Substitutions in a minibinder against a Chloroflexota enoyl-CoA hydratase

The target was an enoyl-CoA hydratase from Chloroflexota, possibly a single domain of it. Its sequence: MRIAKSSAYFVVGFSGIALAPDSGISIFLPKYIGLGRAQEYFYSNKKISAQLGYEWGLVNQVGGFNYQRLVMQIAADHAKGPREAFAAGKKAFNRAILPNLEDALNYEGILQDVAGKSAEHKEGVKAFFEKRHPRFE

The site comprised N-terminal strands, a hydrophobic patch, and a helix face with a nonpolar middle and charged flanks. The starting 75-residue minibinder: SNEEFLRQLAELAIEIDPKLTVERSDDGTRLTVTGPDGRPVFIDPPSASSPAVVFLNLDPDDPPPDIEFIYVDDN

Backbone model:
């Protein structure tokens, strides 16, 4: 479960330095926001606001000045719930959504090894440290 | 400020329900909120990799994999 501050935004970030999806992004992000939005925001490197993240299902709740109270209220409600049933539900949902996780992570690793050795990635990193726009050829 | 964030959460837990047990992890990086039957909910505070997001976890021994997004707090 994810609870974000109202001032938060999310960036996939990988394409900005000429990298492929990593850390399970290729399997998780489509499941949270749909494949179309996942592709759009990976390719564009655009920001997902906290509000859009809530509307699309990337985060469960958004808190403002009441952020700490919101977090603790949800945690308290869950701590008083049927925890064996909740734990079983978590296992069932994770298995239903992530049946091929190891294969997806392995494939991301293969693709990222290639991307990470590219001249484009070297330029992406160099431009980032020089605080300039990268020049991809 | 994660220290202060966790301290404020622990104080709020007492206000919300004094029957809850709230403890720091051994390394001080998370809270556990335990109900009457002794099973915890884990609160992972904002971190360098997720500076504006809190994770609640009912069973840390059966994780989804960590998702690496770049989370930014633009306060």

All structures and effects on binding came from computational prediction, and none was measured in the laboratory. Each variant was built on the best design so far, called the reference, and compared with it.

The first variant was L20N/I43V/N57E. Binder L20 had rested on target A76, I43 had packed against target V71 and A75, and N57 had hydrogen-bonded to target K90. Predicted affinity fell. The complex could not be modelled with confidence, so its contacts were unknown, though reduced nonpolar cover of the target helix was a possible cause.

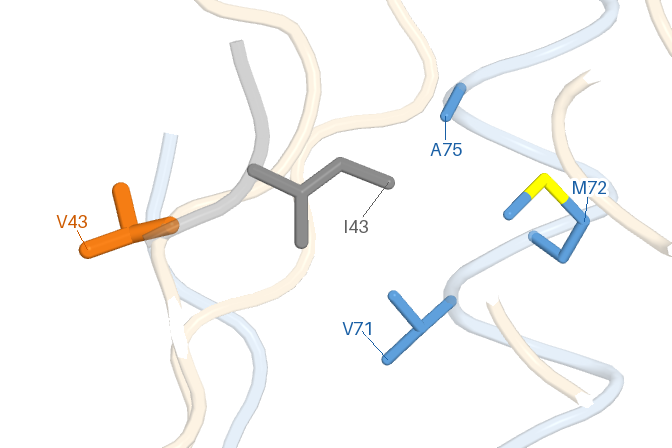
I43V laid onto the earlier pose near target V71, M72 and A75, with the old side chain gray, the new one orange and target residues blue. These views use one predicted model apiece and draw its polar contacts as dashes; only those that persist from model to model count as bonds in the text.

I67L changed a binder loop residue lying against target F28 and Y32. Predicted binding was about the same, and the starting design remained the reference. Leucine kept both partners and added target I25, suggesting that either isomer suited this hydrophobic patch.

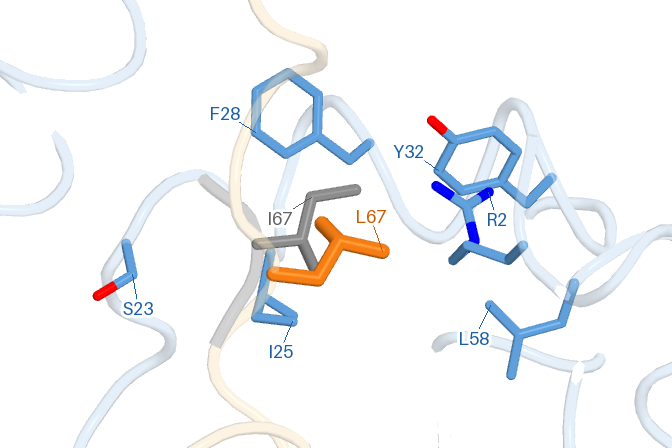
I67L near target I25, F28 and Y32.

L58Y replaced a binder loop leucine that touched target F86. The modelled interface improved, and this became the reference. The tyrosine had no consistent target partner, so its own contacts did not explain the gain. Elsewhere, binder F5 reached target V71 and binder P51 met target R2 and A4, while binder A52 and V53 lost contacts. The benefit may have been indirect.

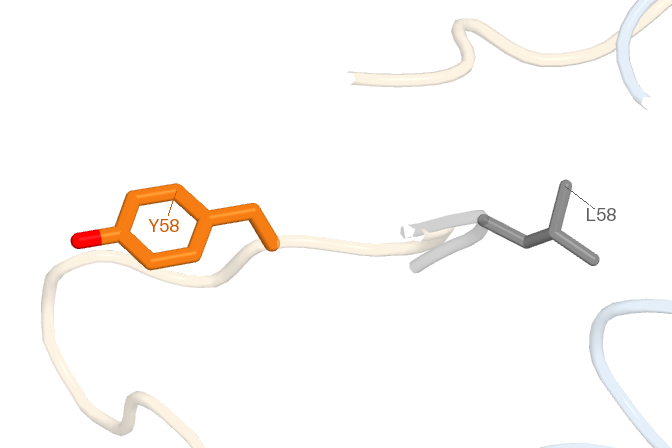
L58Y with the old binder laid onto the new pose and no target residue close enough to draw.

Next came E15G/R39I/D73Y. Binder E15, in the first helix, had formed a salt bridge with target R69, while strand residues R39 and D73 had paired with target E84 and K5, respectively. The variant came out behind in the prediction. The pose shifted and all three positions lost their salt bridges, although binder D74 took over target K5. The isoleucine lay against target R83, and the tyrosine paired its backbone with target Y9. Lost charge pairing or a helix loosened by glycine could have been responsible.

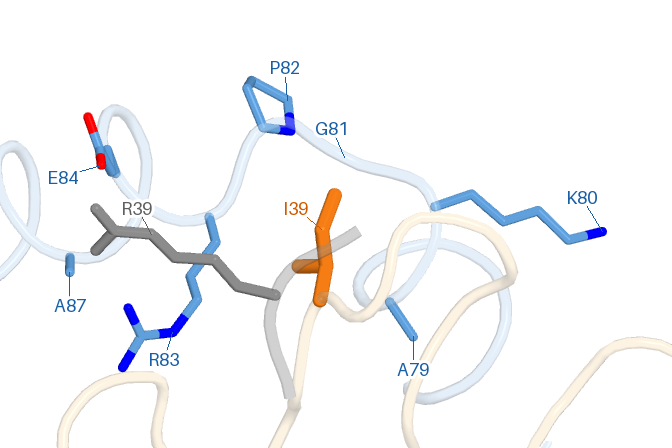
R39I near target R83, E84 and A87.

I67L was tried on the L58Y reference, where the isoleucine touched target F28, L29 and Y32. Predicted affinity held level, and the substitution was not kept. Leucine exchanged target L29 for I25, apparently an even trade of nonpolar contacts.

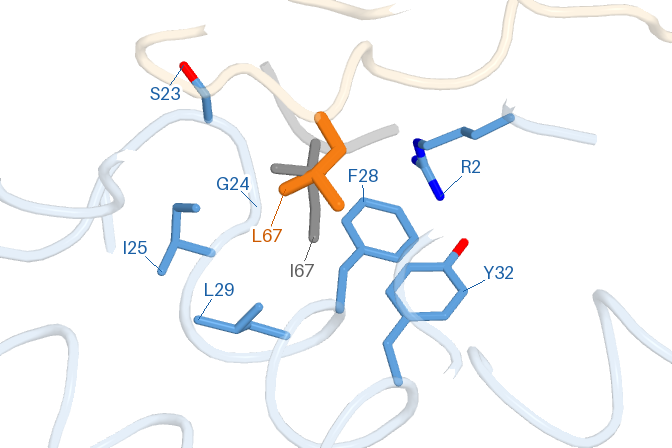
I67L among target I25, F28, L29 and Y32.

R39K altered the binder arginine that lay against the like-charged target R83 and bridged to target E84. It was predicted to impair binding. Lysine kept the salt bridge and gained a backbone hydrogen bond to target R83, so local contacts did not explain the decline. The binder's F5 and P51 contacts gained with L58Y disappeared, which may have mattered.

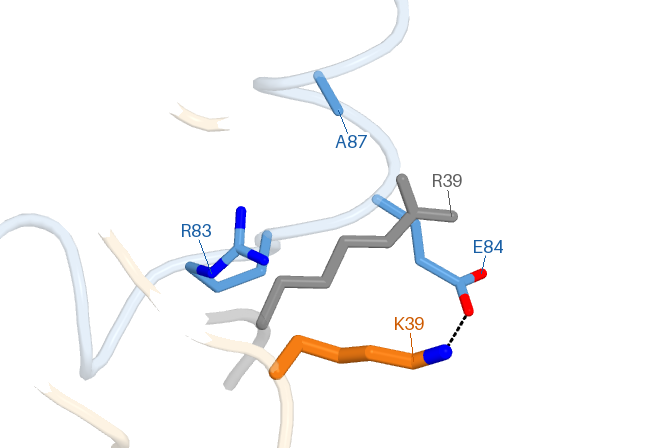
R39K beside target R83, E84 and A87.

F55D/D73Y changed two binder strand positions. F55 had no regular partner, while D73 had bridged to target K5 and hydrogen-bonded to target S7. Predicted affinity rose, and both substitutions were carried forward. The new aspartate formed a salt bridge with target K90, the tyrosine packed against target K5 and A8, and binder D74 picked up target S7. Giving an idle position a complementary charge plausibly helped, but neither substitution was tested alone.

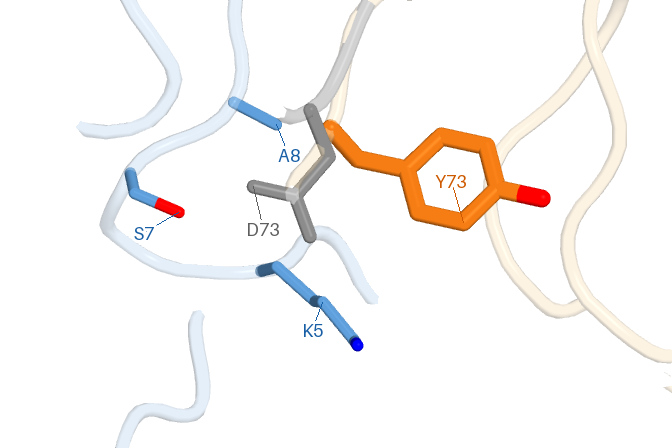
D73Y near target K5, S7 and A8.

R39K was then made on this new reference, whose arginine contacted target R83 and bridged to target E84. The modelled interaction got weaker. The pose shifted, and lysine retained only the packing against target R83. The earlier lysine variant had declined with its salt bridge intact, so rearrangements common to both, including loss of binder F5 from target V71, seemed a more consistent explanation.

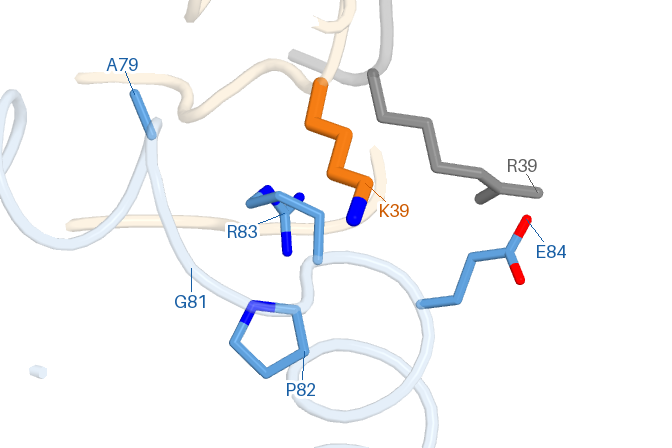
R39K near target A79, R83 and E84.

I14A shortened a residue in the binder's first helix that had no persistent target contact. Predicted affinity fell. Alanine had no partner either, and binder I67 lost target I25. The interface offered little explanation, though the larger side chain may have supported the binder's own fold.

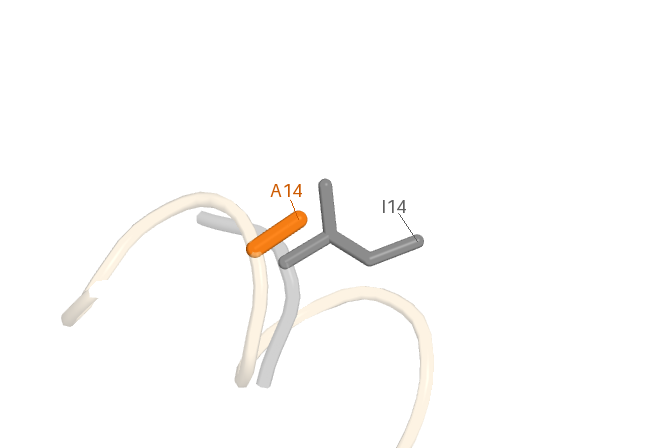
I14A, with no target residue near enough to show.

F5I/V41I/E68K spanned a helix, a strand and a loop of the binder. F5 had covered target Y67, Q68 and V71, V41 had sat on target A75, H78 and A79, and E68 had paired its backbone with target S23. The modelled interface deteriorated sharply. Binder I5 only grazed target Q68, binder K68 made glancing contacts without the backbone bond, and binder I41 kept its partners and added target R83. Losing the aromatic cover or the loop anchor seemed likelier causes than the larger side chain at 41, but the effects were not separated.

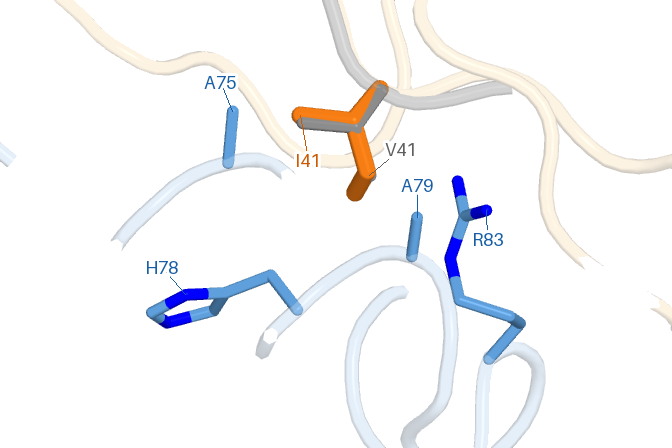
V41I against target A75, H78, A79 and R83.

In I67K/Y71W, the outgoing isoleucine had packed against target I25 and F28. The tyrosine had touched target A8 and F10 and hydrogen-bonded to the backbone of target K5. The variant came out far behind in the prediction. In a shifted pose, lysine merely brushed target R2, and tryptophan made only a backbone pairing with target V11. A charge probably suited the hydrophobic patch poorly, although losing the tyrosine's hydroxyl and packing could also have contributed.

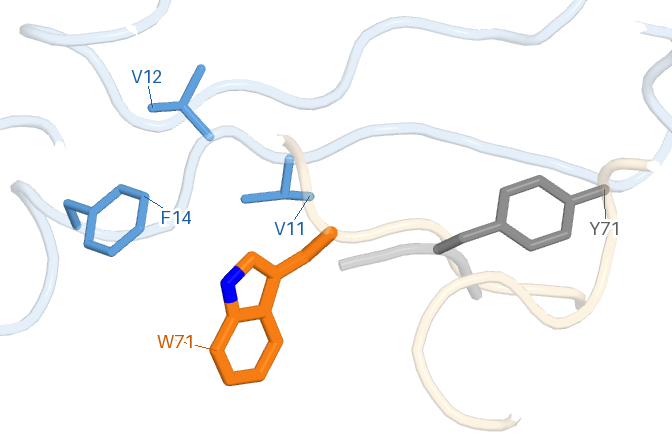
Y71W near target V11, V12 and F14, with the old binder laid onto the new pose.

E3R/R39K/P51G followed. Binder E3 had no steady partner, R39 had engaged target R83 and E84, and the loop residue P51 had rested on target R2, A4 and F10. The modelled interaction got stronger, and all three substitutions entered the reference. The new arginine found no lasting contact, and lysine kept the bridge to target E84. The glycine backbone hydrogen-bonded to target Y67, binder A52 paired with the backbone of target K5, and binder V53 packed against target R2 and A4. A more flexible loop may have let the adjoining strand settle. R39K alone had twice lowered predicted affinity, pointing to its companions or the combination as the source of the gain.

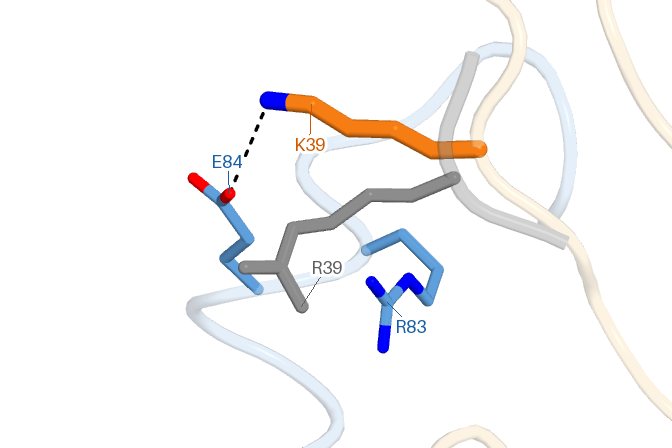
R39K beside target R83 and E84.

Q8E/A52V changed binder Q8, which hydrogen-bonded to target Q68, and binder A52, whose backbone bonded to target K5 and Y67. The pair was predicted to impair binding. Those bonds survived, and valine added packing against target K5 and A8. However, binder D74 lost its bridge to target K5 and binder N75 lost a hydrogen bond to target S7, so the bulkier valine may have disturbed its surroundings.

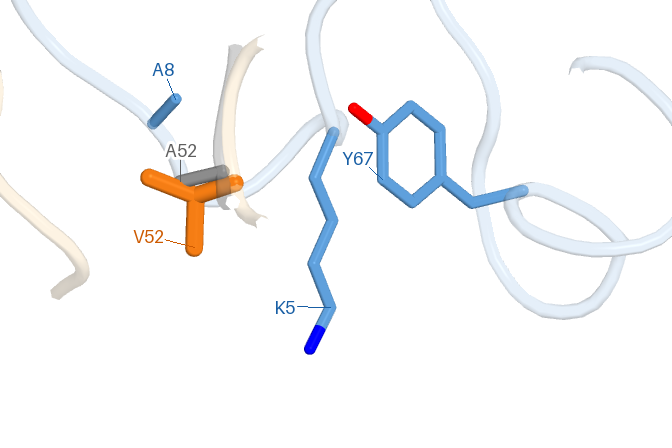
A52V near target K5, A8 and Y67.

In L9I/L20I/V72Y, binder L9 had touched target Q68, V71 and M72, while binder L20 and V72 had touched target A76 and F10, respectively. The modelled interface deteriorated. Binder I9 lost target V71, binder I20 kept its partner, and the tyrosine added contacts with target A4, K5 and A8. A beta-branched residue may have fitted the binder helix less well, though no single cause was isolated.

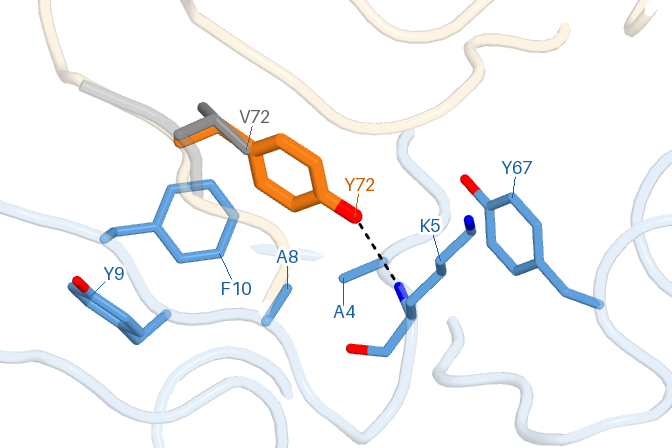
V72Y among target A4, K5, A8 and F10.

I67L was tested again, with the isoleucine now touching only target F28. The prediction was essentially unchanged, and isoleucine stayed. Leucine held that contact and added target R2, again consistent with tolerance for a similar aliphatic side chain.

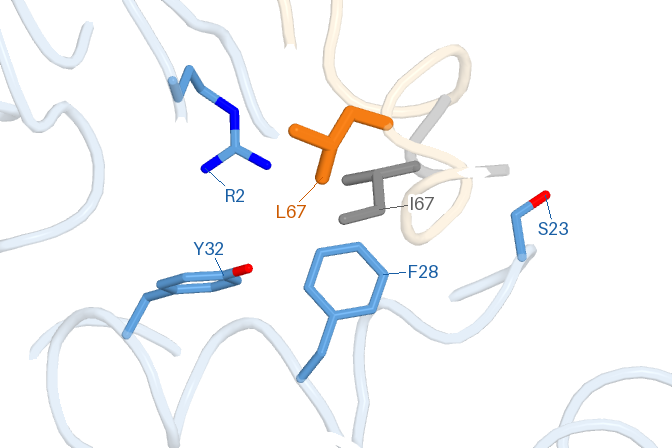
I67L near target R2, F28 and Y32.

A52V was made alone, at the binder alanine whose backbone bonded to target K5 and Y67. Predicted affinity fell steeply. Valine paired with the backbone of target I3 instead of K5 and packed against target Y67 and V71, while binder G51 lost its bond to target Y67. This suggested a slip in strand register. Both valine variants were consistent with poor tolerance of bulk here, but the contacts did not explain why the one with Q8E suffered less.

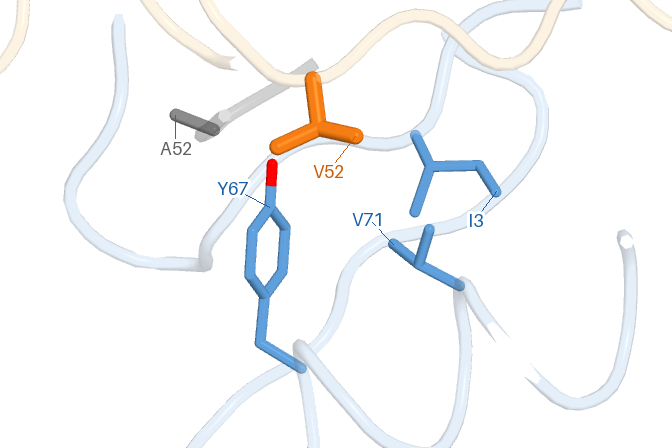
A52V near target I3, Y67 and V71, with the old binder laid onto the new pose.

P45V replaced a binder loop proline with no regular target partner. Predicted binding stayed about level, and the reference was retained. Valine also made no lasting contact, suggesting that this position contributed little to the interface.

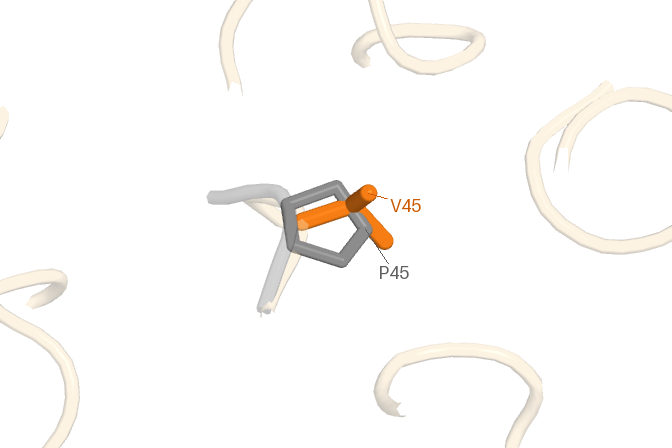
P45V, with no target residue close enough to draw.

The best design carried E3R/R39K/P51G/F55D/L58Y/D73Y and came out far ahead of the start in the prediction, with a confidently modelled interface. Its sequence: SNREFLRQLAELAIEIDPKLTVERSDDGTRLTVTGPDGKPVFIDPPSASSGAVVDLNYDPDDPPPDIEFIYVYDN

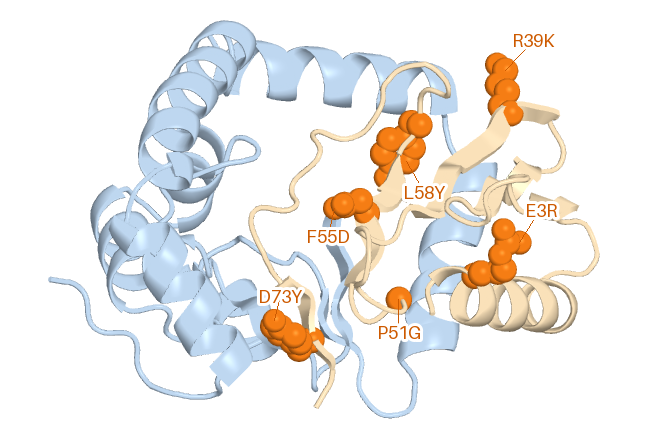
The whole final complex, with the target pale blue, the binder pale orange and side chains that differ from the start as orange spheres.

Overall, the predictions favored nonpolar cover of the target helix from Y67 to A79, supplied by binder F5, L9, L12, I16, L20, V41 and I43. Complementary charges surrounded it, with binder E15, D17, K39, D55, D59 and D74 pairing in the final model with target R69, K80, E84, R2, K91 and K5, respectively. Most of these roles rested on modelled contacts or combined substitutions. Tyrosine at binder 58 was the only gain shown in isolation, and it eventually hydrogen-bonded to target H78 and packed against target F86 and A87.

The predictions also favored backbone pairing with the target's N-terminal strands, binder A52, V54 and L56 meeting target K5, I3 and M1, and binder Y71 and Y73 meeting target V11 and Y9. They preferred a small alanine at binder 52 and accepted isoleucine or leucine at binder 67 against target F28. The clearest binder changes to avoid were A52V, I14A and R39K on its own. Lysine at binder 67 and loss of the aromatic ring at binder 5 were also suspect, although their large predicted losses came only in combination with other substitutions.